The target was reverse rubrerythrin-2 from Bacillota.

Target sequence: MMKPMRCQVCGEVYLGEQVPDRCPFCGAAGRQMVHAAEWIDYDKLDLDQGDLEKCRTALGFEISNWTFYKCCVNKAGNIFNQAIFKRLAKQEMEHAEVLARMMGEEMPAFTEESCPDNDKEKFEEAHLREHRAIKYYLESASAARHPRVKEVFRALSEIETEHLQISNVYK

Starting minibinder sequence: GEREVMRELLSFFFDEEIADKIVDYLIDGKPSEEEAESFLSQLLPAMVVLSFRDKREGRELARGFLRVARRYVKENR

Modelled complex:
């Protein structure tokens, strides 16, 4: 009944009877969930300098958004918005870990970010941040040379598009 | 008990901290039926947004939780 599946984007294991619509950990589309025996390990890649720089820039965006959403969790005006921001924060952290693993590097130190006090303003800023991330991922996927970098950046753009849609509902 | 049942159903949508807060409110906070209904009507959209299952299954699970919560509040007031 329960089947072990792993996400091809983040590597996390999901146990369920059916493929979920999205990876519960990183938010990747359900098509990324494969049977655990078929999962391909992409931990460290042999990246040229251009692709390394693209991953490093992406990592900066993910950490920035992660700490922004953490601030939003701490200052959320109600438990419903807090739950949403917690999910978004968790997913951004998962994305940062994916990028660090692809680069073969440790997660860098981070600086906490501030956020608006008002929840609608939090979602408005989230919307701007996610739009920026989507644009970056699509442009960088087009320019990247390594096929795995292209694939991950496209998958991440899909995830951030969902974040954009959520923010648009709540802003 | 009913706390455990509510926690299990909420785990499809929320982490342990959020699920605990929701259960604590409904059981220990002892809201009126009107207060509980207001809370639950605000909770439902978040459950829909946070479901990683297909939309039909997610809504059915959310409705199942609402039924359990409503019954508890009615029977314990």
């Amino acid at each position: 009944m329960m089947k072990p599946m792993r996400c091809q984007v983040c590597g996390e294991v999901y146990l369920g009877e059916q493929v979920p619509d999205r990876c519960p950990f990183c938010g990747a589309a359900g098509r990324q969930m494969v049977h655990a025996a078929e999962w391909i390990d992409y931990d460290k890649l042999d990246l040229d300098q251009g692709d390394l720089e693209k991953c490093r820039t992406a990592l900066g965006f993910e950490i920035s958004n992660w700490t922004f959403y953490k601030c939003c969790v701490n200052k959320a005006g109600n438990i419903f918005n807090q739950a949403i921001f917690k999910r978004l924060a968790k997913q951004e952290m998962e994305h940062a870990e994916v990028l660090a693993r692809m680069m073969g590097e440790e997660m860098p130190a981070f600086t906490e970010e501030s956020c608006p006090d008002n929840d609608k303003e939090k979602f408005e800023e989230a919307h701007l941040r996610e739009h920026r991330a989507i644009k970056y991922y699509l442009e960088s996927a087009s320019a990247a040379r390594h096929p795995r970098v292209k694939e991950v950046f496209r998958a991440l753009s899909e995830i951030e598009t969902e974040h954009l849609q959520i923010s648009n509902v709540y802003k | 008990g009913e706390r455990e049942v509510m926690r299990e159903l909420l785990s499809f949508f929320f982490d342990e901290e959020i699920a605990d807060k929701i259960v604590d409110y409904l059981i220990d906070g002892k809201p009126s039926e009107e207060e509980a209904e207001s809370f639950l009507s605000q909770l439902l959209p978040a459950m829909v947004v946070l479901s990683f299952r297909d939309k039909r299954e997610g809504r059915e699970l959310a409705r199942g939780f609402l039924r359990v919560a409503r019954r508890y509040v009615k029977e314990n007031r």

Every structure, and every gain or loss in binding, was estimated by computation rather than measured.

In round 1, the binder with F13→M and F52→A was predicted to greatly underperform the starting design. F13 had made a backbone hydrogen bond to target R87. F52, in a binder loop, had rested against target Y14 and P24 and paired its backbone with those of D21 and R22. The variant could not be placed reliably, perhaps because alanine left that patch uncovered.

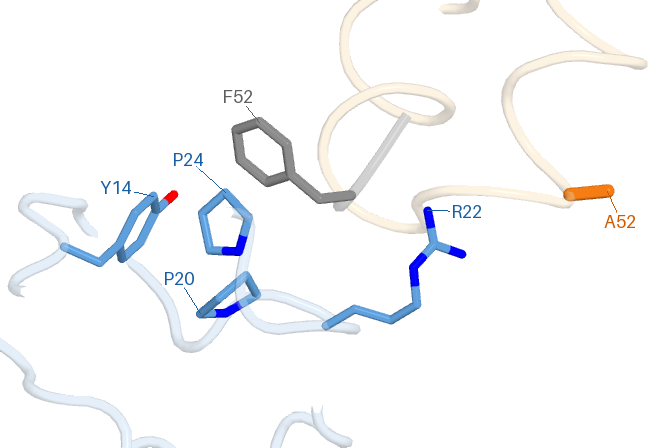
F52→A laid onto the earlier pose, with the old side chain gray, the new one orange and target Y14, P20, R22 and P24 blue. These views use one predicted model apiece and draw its polar contacts as dashes; only those that persist from model to model count as bonds in the text.

Round 2 brought S41→E and L43→A, and the binder was now predicted to bind far more readily. Both lay in binder helix 3, where position 41 had no steady contact before or after, and A43 touched target F80 as leucine had. Binder F14 and I22 newly reached F80, F39 reached target I79, and K21 lost its hydrogen bond to target Q82. The smaller alanine may have let its neighbours close around F80, though neither edit was tested alone. Both were carried forward.

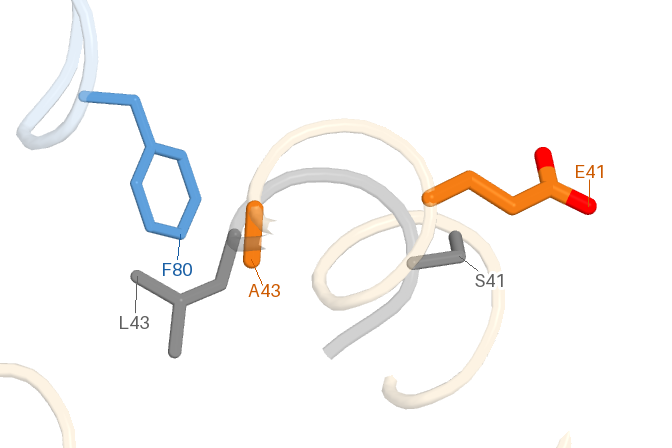
L43→A and S41→E, with target F80.

Round 3 modified the binder through Q42→E and K55→P, and its predicted affinity fell steeply below that of the best design so far. Q42 had leaned on target F80, while K55, in helix 4, had only grazed target D21. No dependable bound structure emerged, and the old contacts did not explain why.

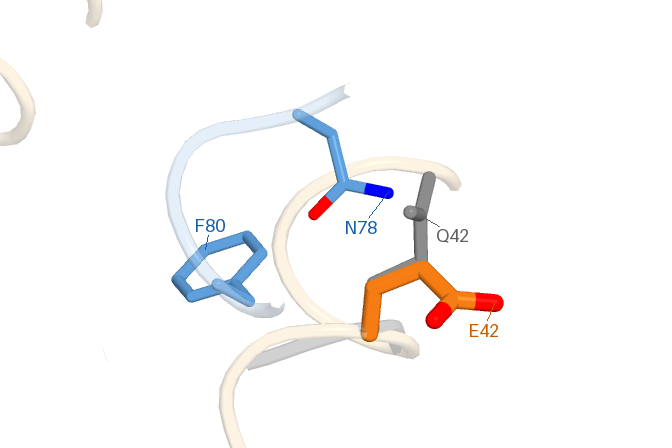
Q42→E laid onto the earlier pose, with target N78 and F80.

Under K21→R, A46→G and D54→Q in round 4, modelled binding was much worse. K21 in helix 2 had touched target I79, and loop residue D54 had brushed target D21. A46 had sat against target F80, with a backbone hydrogen bond to Y170. Glycine removed a methyl group and may have loosened helix 3, but the new complex was too uncertain to tell.

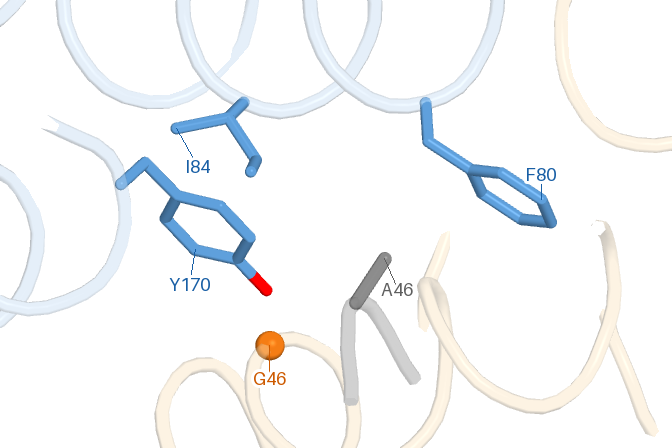
A46→G, with target F80, I84 and Y170.

The edits in round 5 were F39→M and K55→P, and the outcome was a large decline in predicted binding. In helix 3, F39 had covered target I79 and F80, whereas K55 had hardly met the target. The variant found no convincing placement, possibly because flexible methionine fitted that hydrophobic pair less well than a ring.

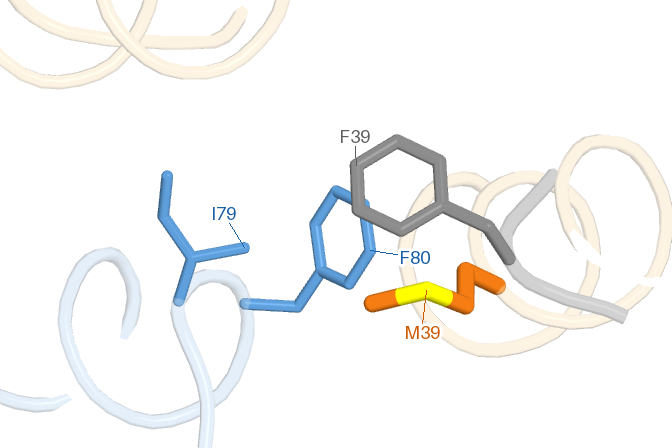
F39→M laid onto the earlier pose, with target I79 and F80.

In round 6, the F14→S, R53→T variant's computed binding fell far short of the best design so far. Both were loop positions: F14 had nestled against target F80 and A83, while R53 had skimmed target D21. The new contacts were unresolved, but small, polar serine was probably a poor filler for that hydrophobic space.

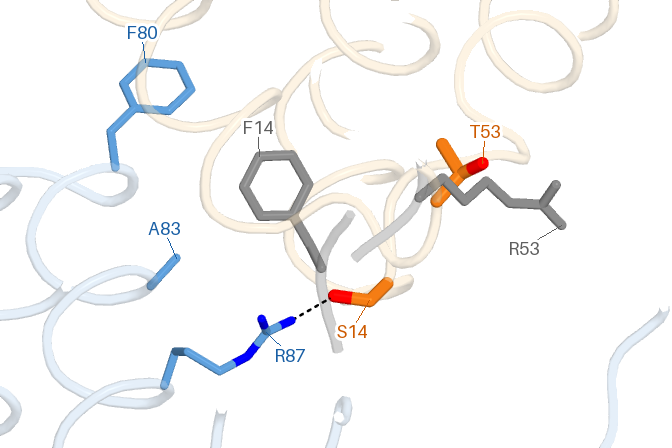
F14→S and R53→T, with target F80, A83 and R87.

The round 7 binder, with F14→L, I22→V and F39→T, was predicted to trail the best design so far by a wide margin. The three original side chains had converged on target F80 from a loop, helix 2 and helix 3. Shrinking them together plausibly opened the pocket around it, and no reliable complex resulted.

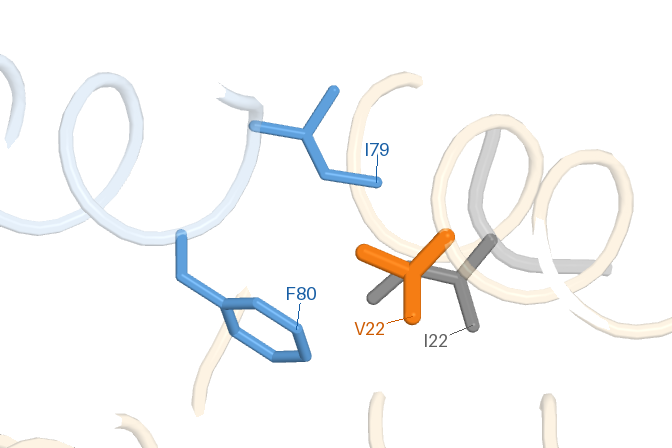
I22→V, with target I79 and F80.

Round 8 introduced F14→K, D15→E and E17→I, and the binder was expected to bind much less readily. Loop residue D15 and helix 2 residue E17 had both formed salt bridges with target K86. Isoleucine could not form one, and lysine put a charge where F14 had met target F80 and A83. Either might explain the lack of a clear binding mode.

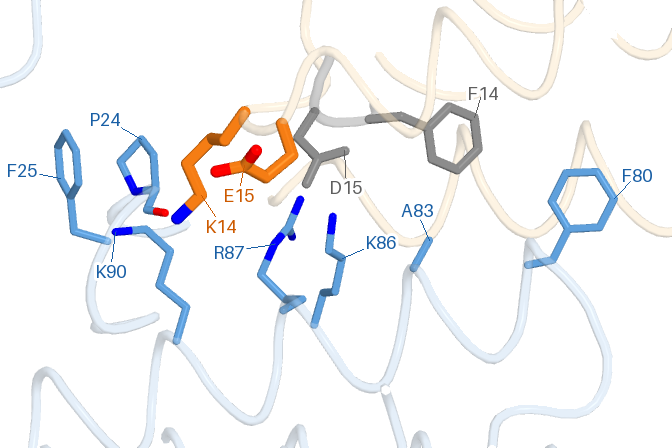
F14→K and D15→E laid onto the earlier pose, with target P24, F25, F80, A83, K86, R87 and K90.

Round 9 altered the round 2 design through Q42→E, L44→E and K55→P, and predicted affinity rose sharply. E42 still lay against target F80, and P55 settled onto target D21, which lysine had only grazed. Binder V49 gained target I84 and took over from L50 the backbone hydrogen bond to target R87. Backbone pairing with D21 passed from binder F52 to R53, and F39 lost target I79.

Round 3 had differed only in lacking L44→E, so that edit made the difference in this combination. Yet position 44, in helix 3, had no steady target contact as either residue, suggesting an indirect effect, perhaps on how the helix sat. All three edits were carried forward.

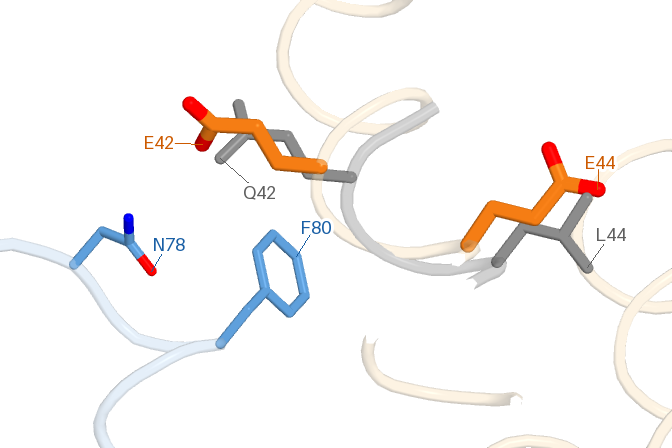
Q42→E and L44→E, with target N78 and F80.

Under I18→L, A46→L and F52→A in round 10, predicted binding was far worse than for the best design so far. I18 in helix 2 had fitted among target I79, Q82, A83 and K86, and F52 against target R22, P24 and R87. Leucine at 46 may have crowded target F80 while alanine at 52 left a gap, but there was no trustworthy structure to check.

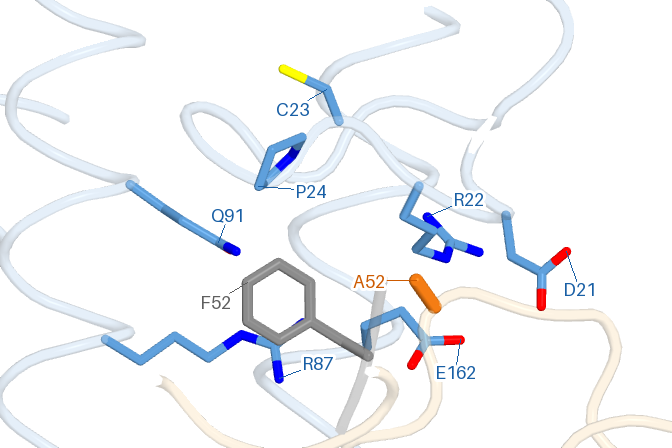
F52→A, with target D21, R22, C23, P24, R87, Q91 and E162.

Round 11 made the edits F14→I and R53→N, and the result was a steep decline in computed binding. I14 lost target F80 and scarcely reached A83. N53 only brushed target Y14, P20 and D21, giving up arginine's backbone pairing with D21 and its contact with P24. New contacts, including a salt bridge from binder D15 to target K90, evidently did not compensate.

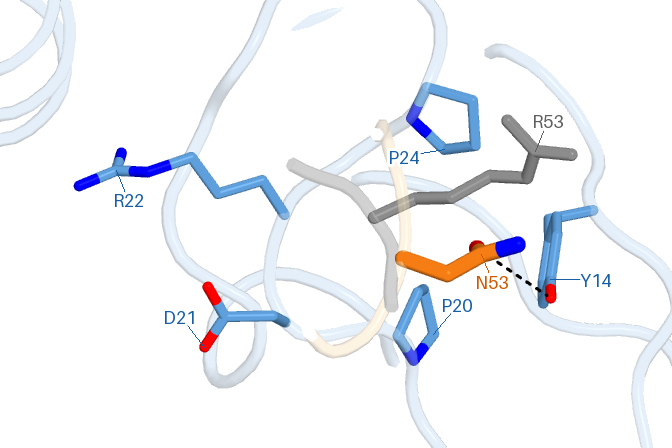
R53→N, with target Y14, P20, D21, R22 and P24.

In round 12, the D15→Q, L50→V variant's modelled binding lagged far behind the best design so far. Neutral glutamine could not keep the salt bridge with target K86, and valine had less reach than L50, which had touched target A83 and R87 from helix 3. Either could have mattered, as the variant's placement was uncertain.

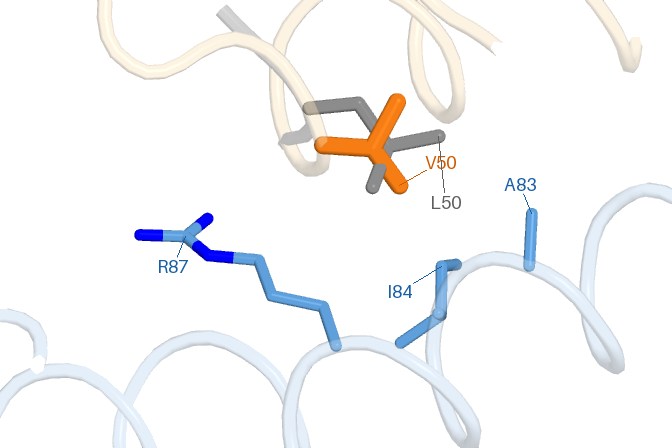
L50→V, with target A83, I84 and R87.

The round 13 binder, with I18→E, A46→L and L50→Y, was predicted to heavily underperform the best design so far. A charge replaced the isoleucine beside target I79 and A83, and bulkier side chains replaced those against target F80 and R87. This close-fitting region may have had no room for such changes, and no credible complex emerged.

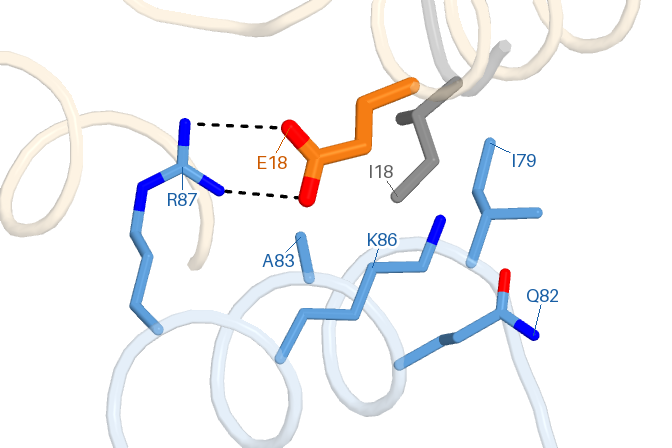
I18→E, with target I79, Q82, A83, K86 and R87.

Round 14 brought E42→D and F52→M, and the binder was computed to bind far less readily. D42 still touched target F80, and M52 kept target R22, P24 and R87 while adding backbone pairing with D21. Binder V49 lost target I84, and its hydrogen bond to R87 returned to L50. These modest shifts did not fully explain so large a drop.

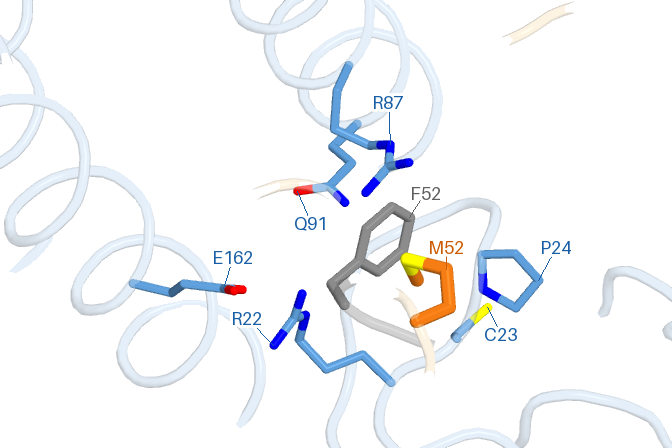
F52→M, with target R22, C23, P24, R87, Q91 and E162.

Round 15 changed the binder through F14→Y and I18→Y, and its expected affinity dropped sharply. Binder Y14 kept target A83 but lost F80, Y18 lost target I79, and the salt bridge from E17 to target K86 disappeared. The larger, hydroxyl-bearing side chains apparently fitted poorly beside the hydrophobic I79 and F80.

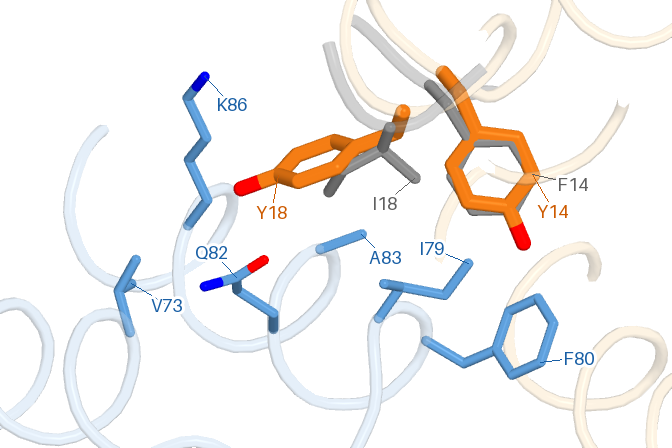
I18→Y and F14→Y, with target V73, I79, F80, Q82, A83 and K86.

Under F14→W and P45→D in round 16, modelled binding was much worse. P45 in helix 3 had made only glancing contact with target Y170. Tryptophan may have been too large for the space F14 had filled beside target F80 and A83, though without a settled structure neither edit could be singled out.

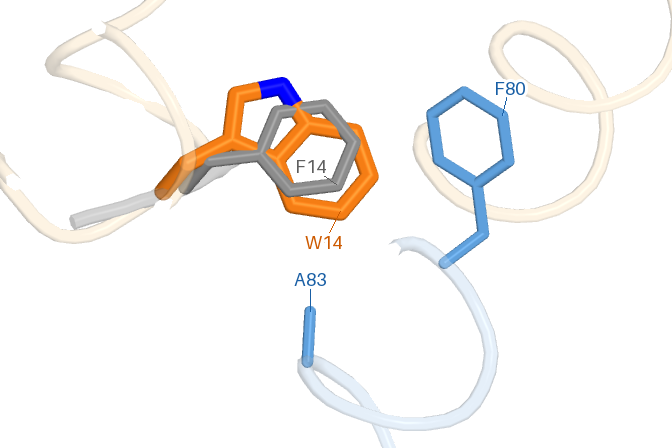
F14→W, with target F80 and A83.

The edits in round 17 were I18→E, V48→G and F52→L, and the outcome was a decline in predicted binding. E18 kept target A83 and formed salt bridges with K86 and R87, but lost I79 and Q82, while binder E17 lost its own bridge. L52 left its former partners for target E162, and R53 lost target P24. Position 48 in helix 3 had no steady contact either way. The new charge pairs seemingly could not repay the lost packing.

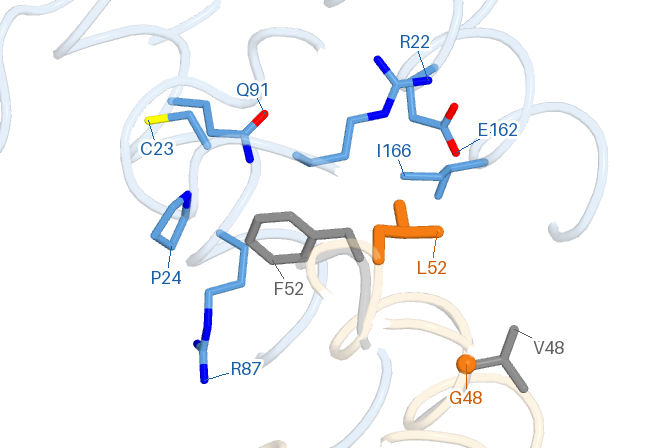
F52→L and V48→G, with target R22, C23, P24, R87, Q91, E162 and I166.

In round 18, the F52→M, R53→Y, P55→Y variant's predicted binding fell far below the best design so far. The binder shifted, with M52 meeting target Y14 and pairing with the backbone of D21 and R22. Y53 traded target D21 and P24 for Q18, Y55 had no lasting contact, and V49 lost target I84 and R87. Remodelling this stretch may have pulled helix 3 out of place.

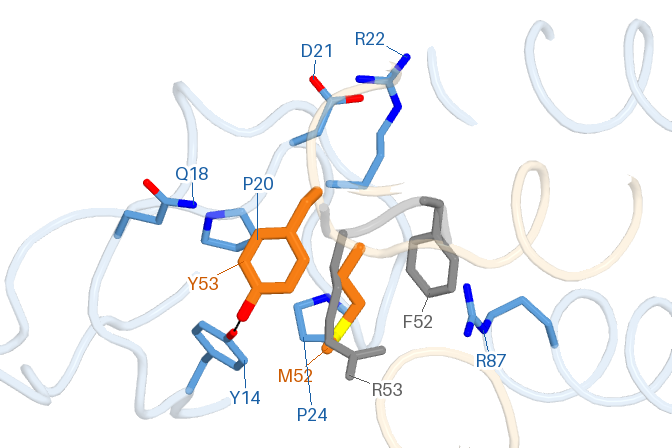
F52→M and R53→Y, with target Y14, Q18, P20, D21, R22, P24 and R87.

The best design overall came from round 9. It carried S41→E, Q42→E, L43→A, L44→E and K55→P, had a confidently modelled interface, and was predicted to bind far better than the start.

Final sequence: GEREVMRELLSFFFDEEIADKIVDYLIDGKPSEEEAESFLEEAEPAMVVLSFRDPREGRELARGFLRVARRYVKENR

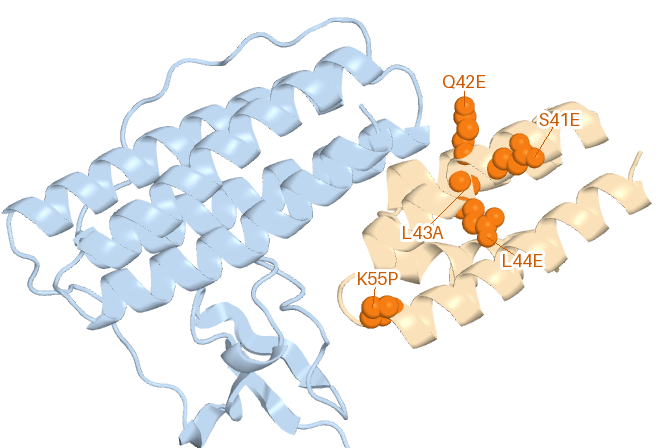
The final complex, with the target pale blue, the binder pale orange and side chains that differ from the start as orange spheres.

The predictions favored a hydrophobic pocket around target F80, built from binder F14, I22 and F39, with small alanines at 43 and 46 and E42 alongside. Aliphatic I18, V49 and L50 covered the neighbouring surface of the target's helix, while acidic D15 and E17 paired with target K86. Aromatic F52, the R53 backbone and P55 held the target loop from D21 to P24. Away from the contacts, glutamate was favored over leucine at binder position 44, at least alongside E42 and P55.

The predictions disfavored variants that replaced binder F14, I18 or F52, shrank the pocket's large side chains, resized A46 or L50, or removed an acid facing target K86. Because those edits always came in combinations, the evidence against any single substitution remained tentative.